# Mutating a nanobody against mannose-6-phosphate isomerase

The target is mannose-6-phosphate isomerase from Bullifex: MVVDELKNIQKYEAILPALKDYKSYLYSECEDMNAFHSDSKKSTLIISKEGSCKLATTWREVKNSRDTTAVIILKEGEFALFLPGEKYLTKNCGKTIKFVLE

The starting nanobody, numbered sequentially rather than by an antibody scheme: QVQLAESGGGLVQPGGSLRLSCSASGGISGFGYMGWYRQAPGKQRELVASILNLGIDITNYADSVKGRFTISRDNVEKRVYLEMNNLKPEDTAVYYCNAVRGNNDYWGQGTQVTVSS

The two are predicted to dock like this:
């Protein structure tokens, strides 16, 4: 998971080539989620337009096979990027948009 | 190399309107993120509005300008605009166009906006 300000998004072109071409992408407004989701093939970009959004991610640590959960507040004017296979959950979001990217 | 040019600043009475325009040498198509910042004397430069193109335009505004200012992008004319309505004396500042490509920030020379009471 990457979190940064929108003005810095072009710095991530090496890991998200879709940012170079201004293509139309599938997008939706973020809603409260009941379970973690991941996409095995595509990246997920979450942009907070207005207000904030609570984000959670979870992973299994290889060393001890333990599930770990991190929670952050995505602030207005920030984005979060989840690479393929990374899990995410959104709650209590303001105006927040989700893009599904190659 | 890349040069940003602002226009549309000036003197206006409170309640008035202005439209700022920004162009880039070689066009704006290479810049996913563009924005307007402002700086009043003795203050830090602050974000006013930003526009990010990901096939649709994602806009963000400072709280102080929401509902009064509108940022837009015109790919045909290759310009980014800031429409400023219901101007207040506190909007008085030098307004800068900003464009980002990769790790590089590009800035215009600034255009003065003065709202006189």
């Amino acid at each position: 998971m990457v979190v940064d300000e929108l003005k810095n998004i072009q710095k991530y072109e090496a890991i998200l080539p879709a940012l170079k071409d201004y293509k139309s992408y599938l997008y939706s407004e973020c809603e409260d989620m009941n379970a973690f989701h991941s996409d095995s093939k595509k990246s997920t970009l979450i942009i907070s337009k207005e207000g904030s959004c609570k984000l959670a991610t979870t992973w299994r640590e290889v060393k001890n096979s333990r599930d770990t959960t991190a929670v952050i507040i995505l602030k207005e004017g920030e984005f979060a990027l989840f690479l393929p296979g990374e899990k995410y959950l959104t709650k209590n979001c303001g105006k927040t948009i989700k893009f599904v990217l190659e | 190399q890349v040069q940003l040019a602002e226009s549309g600043g000036g003197l206006v009475q409170p309640g008035g309107s202005l439209r700022l325009s920004c162009s880039a040498s070689g066009g704006i198509s290479g810049f996913g993120y563009m924005g307007w910042y402002r700086q009043a004397p003795g203050k830090q430069r602050e974000l006013v509005a930003s526009i990010l193109n990901l096939g649709i335009d994602i806009t963000n505004y400072a709280d102080s300008v929401k509902g009064r200012f509108t940022i837009s992008r015109d790919n045909v004319e290759k310009r980014v605009y800031l429409e400023m309505n219901n101007l207040k004396p506190e909007d008085t500042a030098v307004y800068y166009c900003n464009a980002v490509r990769g790790n590089n920030d590009y800035w215009g020379q600034g255009t003065q906006v003065t709202v006189s009471s």

All structures and effects on binding here are a computational model's estimates, not measurements.

## Aspartate in place of Asn53, leucine in place of Gly102

What do these CDR2 and CDR3 mutations do to the starting nanobody?

Prediction: The effect is strongly negative. Asn53 only grazes the target's Tyr22, and Gly102 its Gln10 and Lys11, yet the variant has no reliable pose. Such faint contacts do not explain the loss, and the starting sequence remains the working design.

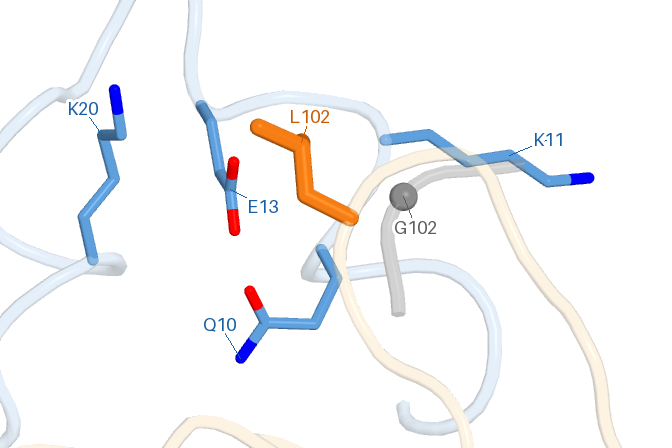
Leucine in place of Gly102, overlaid on the earlier pose near Gln10 and Lys11, with the old side chain gray, the new one orange and target residues blue. Throughout, dashed lines are the polar contacts of just the one model drawn; the text follows the consensus of the predictions, so the two can differ.

## Phenylalanine in place of Tyr33, leucine in place of Thr59

What happens when CDR1 and CDR2 each lose a hydroxyl?

Prediction: The effect is negative. Tyr33 rests against the target's Leu6 and Lys7, while Thr59 brushes its Lys49. The variant cannot be placed confidently, and either mutation could be responsible.

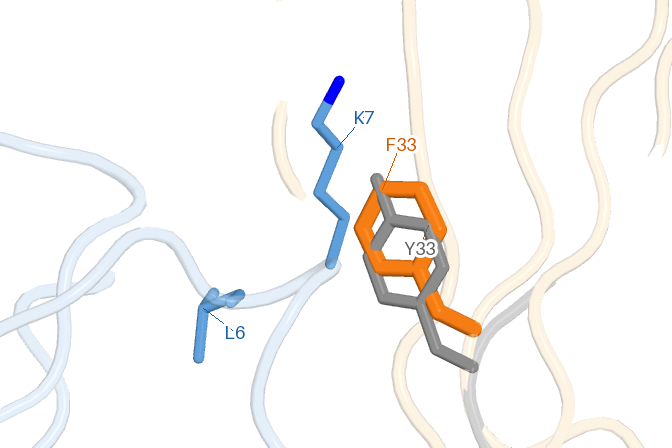
Phenylalanine in place of Tyr33, beside the target's Leu6 and Lys7.

## Aspartate in place of Gly32, valine in place of Ile56

How does the nanobody respond to an acid in CDR1 and a shorter side chain in CDR2?

Prediction: The effect is sharply negative. Gly32's backbone hydrogen-bonds to the target's Tyr22, and Ile56 lies against its Tyr27 and Phe99. No dependable pose remains. Valine may cover those rings less well, or aspartate may be repelled by the target's Glu13.

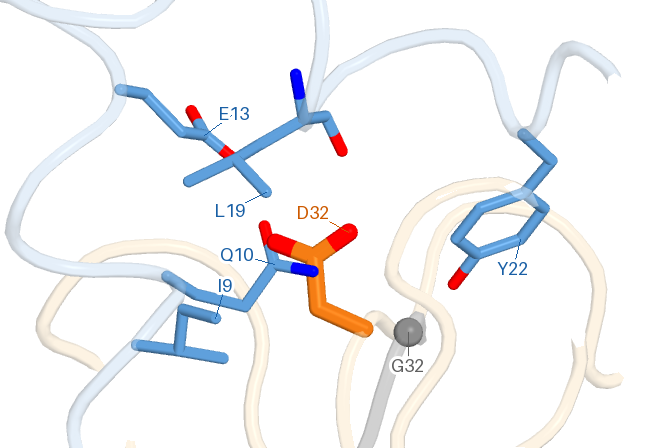
Aspartate in place of Gly32, overlaid on the earlier pose near the target's Gln10, Glu13 and Tyr22.

## Asparagine in place of Gly30

Does a polar side chain at this CDR1 position matter?

Prediction: The effect is neutral. Gly30 skims the target's Tyr22, and asparagine finds no steady partner. The nanobody's Asn60 also loses its contacts with target Lys49, at no evident cost. The working design keeps glycine.

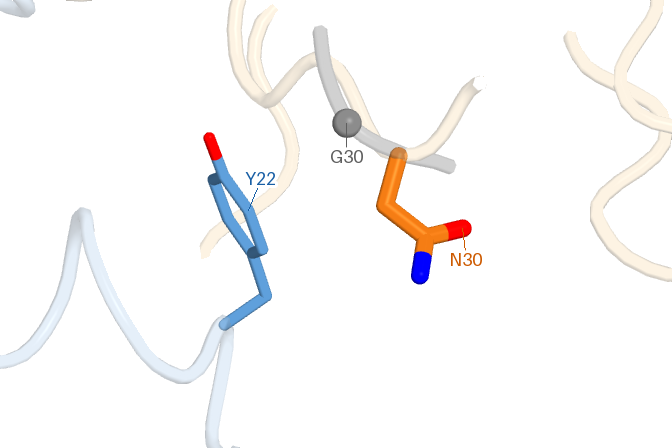
Asparagine in place of Gly30, shown with the target's Tyr22.

## Phenylalanine in place of Asn103

What does an aromatic ring do here in CDR3?

Prediction: It has a large negative effect. Asn103 leans on the target's Lys11, whereas the variant has no trustworthy pose. A bulky, nonpolar ring may fit poorly beside this lysine.

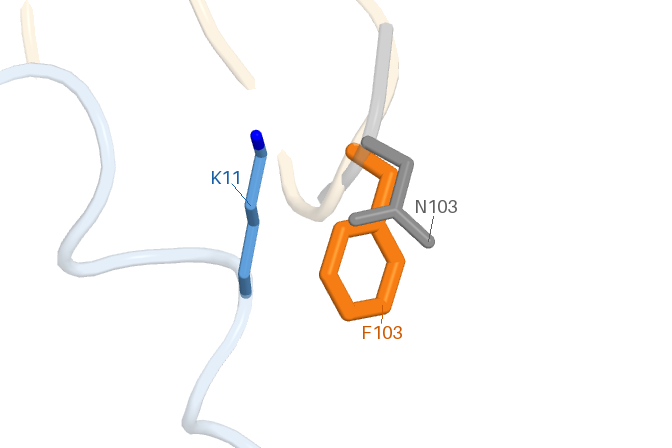
Phenylalanine in place of Asn103, overlaid on the earlier pose beside the target's Lys11.

## Arginine in place of Gly32, proline in place of Gly55

What comes of replacing a glycine in both CDR1 and CDR2?

Prediction: The effect is positive, and both mutations enter the working design. Gly32's backbone bond to the target's Tyr22 gives way to one from Arg32 to Gln10. The arginine also packs against Gln10 and hydrogen-bonds to the backbone of target Leu19, while the nanobody's Gly30 gains a backbone bond to Gln10.

Where Gly55 only skirts the target's residues 22 to 24, proline nestles against Tyr22, Tyr25 and Phe99. Its ring suits aromatic surfaces and may stiffen the loop, but this step cannot separate the two contributions.

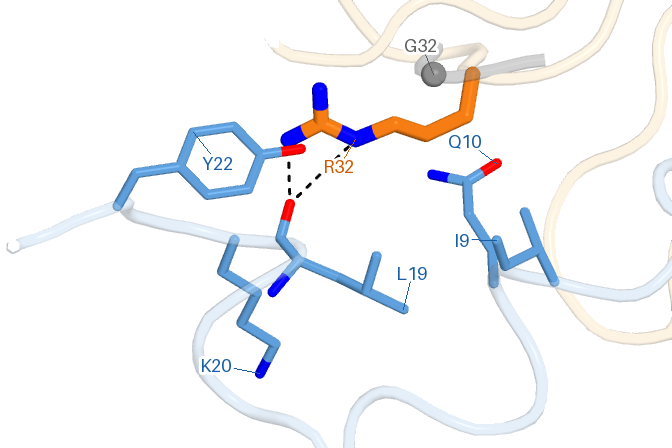
Arginine in place of Gly32, among the target's Gln10, Leu19 and Tyr22.

## Lysine in place of Tyr33, alanine in place of Pro55

How does the new working design fare without these two rings?

Prediction: The effect is strongly negative. Tyr33 covers the target's Leu6 and Lys7, and Pro55 its Tyr22, Tyr25 and Phe99. The variant's pose is uncertain. Lysine could repel Lys7, and alanine offers the aromatic patch less surface.

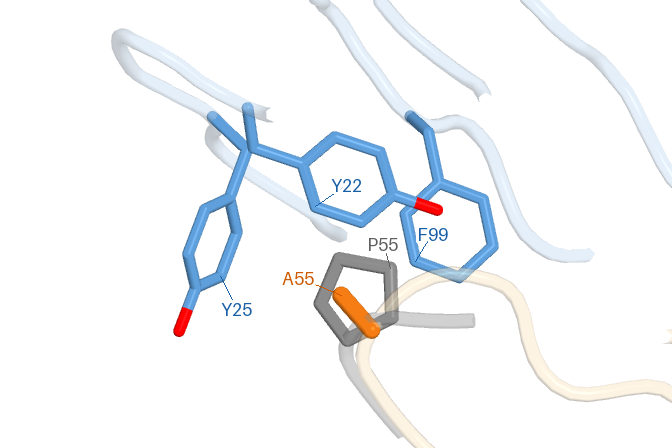
Alanine in place of Pro55, overlaid on the earlier pose by the target's Tyr22, Tyr25 and Phe99.

## Alanine in place of Val100

What does trimming this CDR3 side chain do?

Prediction: A large positive effect follows, and alanine joins the working design. Like valine, it packs against the target's Lys7, but that lysine now also forms a hydrogen bond with the nanobody's Asn98 and a salt bridge with its Asp105. The smaller side chain probably lets Lys7 reach these partners.

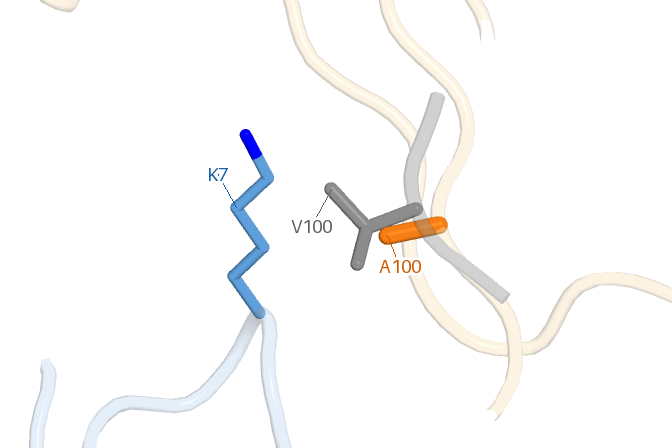
Alanine in place of Val100, next to the target's Lys7.

## Asparagine in place of Gly30, tryptophan in place of Tyr33

How do two larger residues fare together in CDR1?

Prediction: The effect is positive, and both are carried forward. Asn30 keeps glycine's backbone bond to the target's Gln10, and Trp33 lies on its Leu6 and Lys7, as tyrosine does. The nanobody's Thr59 gains a backbone bond to target Lys49. Tryptophan's broader ring may help, but it is not tested alone, and asparagine's neutral result comes from an earlier design.

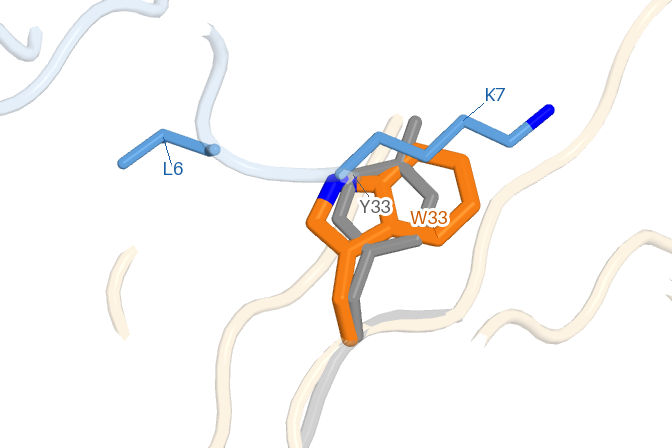
Tryptophan in place of Tyr33, beside the target's Leu6 and Lys7.

## Tyrosine in place of Leu52, serine in place of Leu54

What if one CDR2 leucine grows and another shrinks?

Prediction: The effect is heavily negative. Leu52 meets the target's Ile9 and Leu54 its Phe99, both hydrophobic pairings. The variant has no convincing pose, perhaps because tyrosine crowds the surface or serine leaves it uncovered.

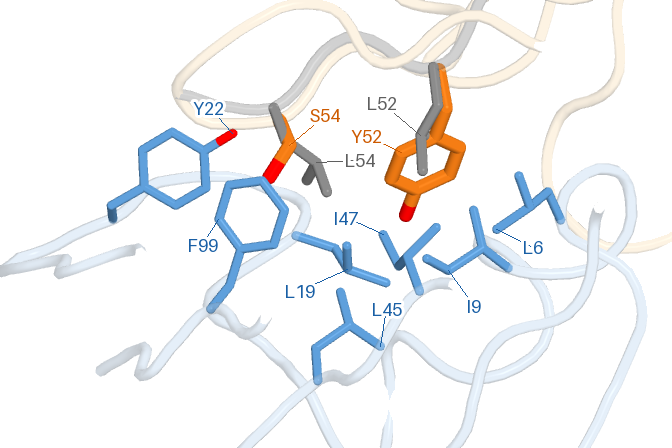
Tyrosine in place of Leu52 and serine in place of Leu54, overlaid on the earlier pose near the target's Ile9 and Phe99.

## Lysine in place of Pro55, lysine in place of Arg101

What do lysines do at these CDR2 and CDR3 positions?

Prediction: Their joint effect is very negative, with no settled pose. Pro55 by now touches the target's Tyr22, Tyr25, Tyr27 and Phe99, an awkward setting for a flexible, charged chain. Arg101 packs against target Gln10 and forms a salt bridge with Glu13, despite the like-charged Lys20 nearby. Lysine preserves that charge but may not match arginine's reach.

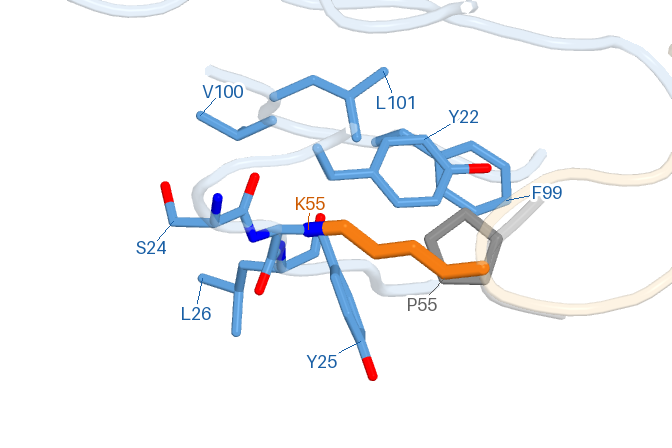
Lysine in place of Pro55, overlaid on the earlier pose near the target's Tyr22, Tyr25 and Phe99.

## Arginine in place of Leu52, leucine in place of Ile56

How does CDR2 take a new charge alongside a change in branching?

Prediction: The effect is strongly negative. Leu52 sits on the target's Ile9 and Ile56 on its Tyr27 and Phe99, but the variant cannot be positioned reliably. Burying arginine's charge is a plausible cause, though leucine's different shape may also matter.

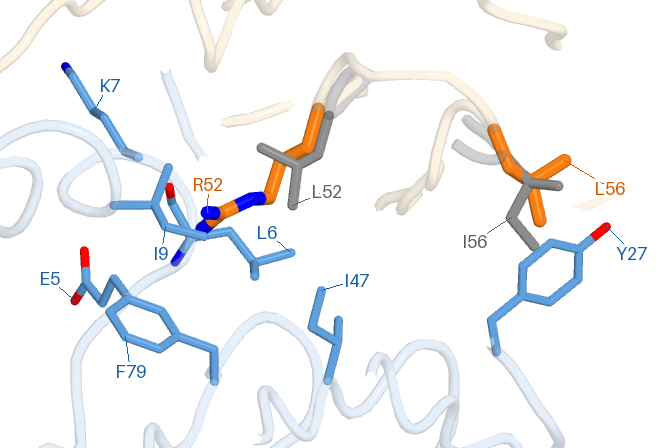
Arginine in place of Leu52 and leucine in place of Ile56, overlaid on the earlier pose near the target's Ile9 and Tyr27.

## Aspartate in place of Thr59, glutamate in place of Arg101

What happens with an acid in both CDR2 and CDR3?

Prediction: The effect is negative. Asp59 trades threonine's hydrogen bonds to the target's Lys49 for a salt bridge. Glu101 loses arginine's bridge to target Glu13 and hardly reaches Gln10, while the nanobody's Ile58 slips off target Ile97. The new charge pair apparently does not cover these losses.

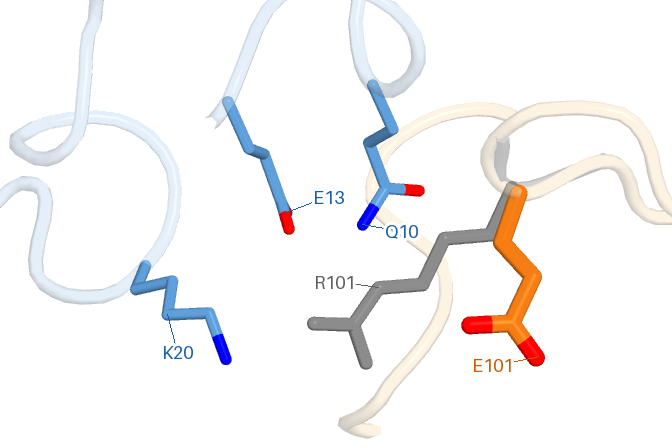
Glutamate in place of Arg101, with the target's Gln10, Glu13 and Lys20.

## Isoleucine in place of Phe31, arginine in place of Ile58

What follows from changing these hydrophobic residues in CDR1 and CDR2?

Prediction: A large negative effect results, with no credible pose. Phe31 scarcely meets the target's Gln10, but Ile58 fits against its Ile47, Lys49, Ile97 and Phe99. Arginine seems ill suited to a greasy site bordered by lysine, although Phe31 could also support its own loop.

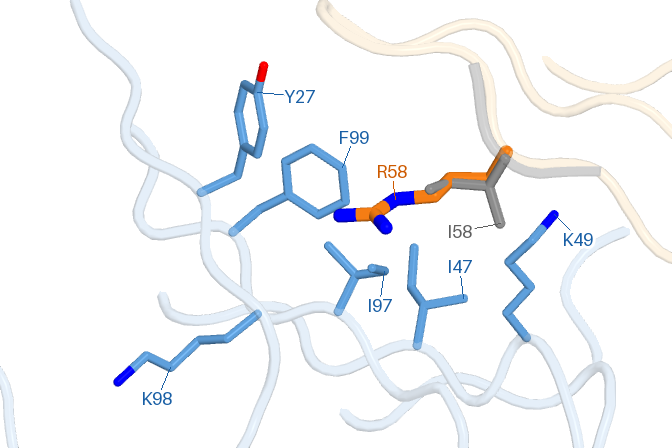
Arginine in place of Ile58, overlaid on the earlier pose among the target's Ile47, Lys49, Ile97 and Phe99.

## Glycine in place of Ala100

What if this CDR3 position loses its side chain altogether?

Prediction: The effect is steeply negative. Alanine's packing on the target's Lys7 is replaced by a glancing contact with Gln10. The nanobody's Tyr37 gains a hydrogen bond to Lys7, but its Pro55 loses target Phe99, Ile58 loses Ile97, and Thr59 loses its backbone bond to Lys49. Alanine may be small enough to leave room yet large enough to steady the interface.

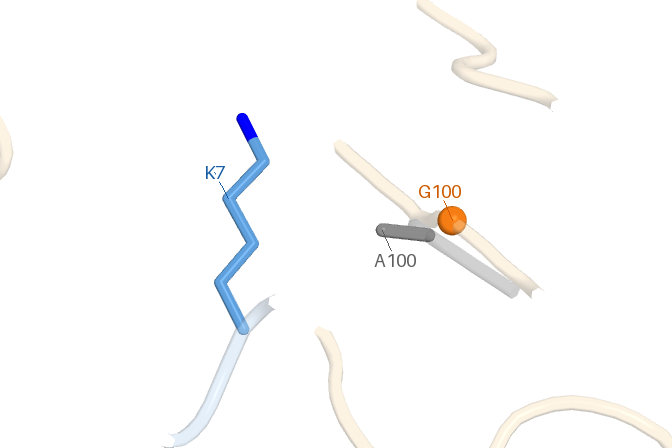
Glycine in place of Ala100, shown with the target's Lys7.

## Glutamate in place of Asp105

Does a longer acid in CDR3 make a difference?

Prediction: The effect is essentially neutral. Glutamate keeps the salt bridge to the target's Lys7 and adds packing, and the nanobody's Tyr37 gains a hydrogen bond to that lysine. Charge seems to matter more than length, and the working design retains aspartate.

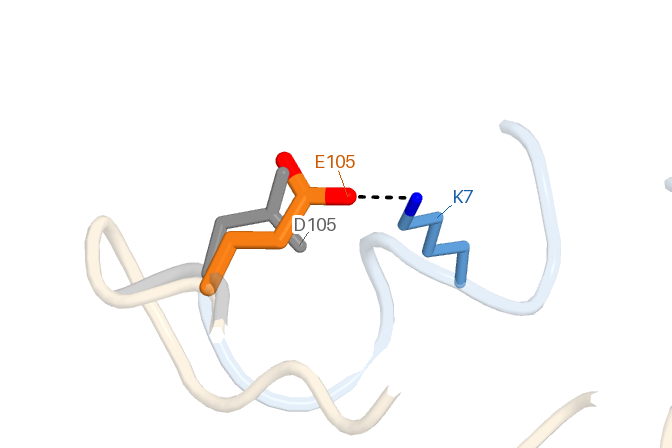
Glutamate in place of Asp105, beside the target's Lys7.

## The resulting design

The best design overall is: QVQLAESGGGLVQPGGSLRLSCSASGGISNFRWMGWYRQAPGKQRELVASILNLPIDITNYADSVKGRFTISRDNVEKRVYLEMNNLKPEDTAVYYCNAARGNNDYWGQGTQVTVSS

It carries Asn30, Arg32, Trp33, Pro55 and Ala100. Its modelled interface is confident, and the predicted effect relative to the start is strongly positive.

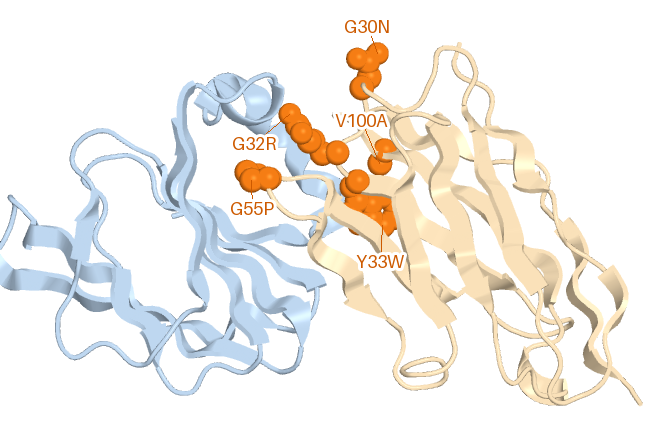
The final complex, with the target pale blue, the nanobody pale orange and the side chains that differ from the start as orange spheres.

## What does this target want from a binder?

The predictions favor hydrophobic CDR2 side chains: Leu52 on the target's Ile9, and Leu54, Pro55, Ile56 and Ile58 over the patch around its Phe99. At the edge, the binder's Thr59 and Asn60 hydrogen-bond to target Lys49, and framework Lys66 pairs with target Glu76.

Around the target's Lys7, they favor a broad ring at binder position 33, alanine at 100, a hydrogen-bonding Asn98 and either acid at 105. Near its Gln10, they favor backbone bonds from binder positions 30 and 32, with Arg32 reaching the target's Leu19 backbone and Arg101 its Glu13.

They argue against glycine or valine at 100 and phenylalanine at 103. Charges in the hydrophobic part of CDR2 and acids at 32 or 101 also look unfavorable, though that evidence comes only from paired mutations.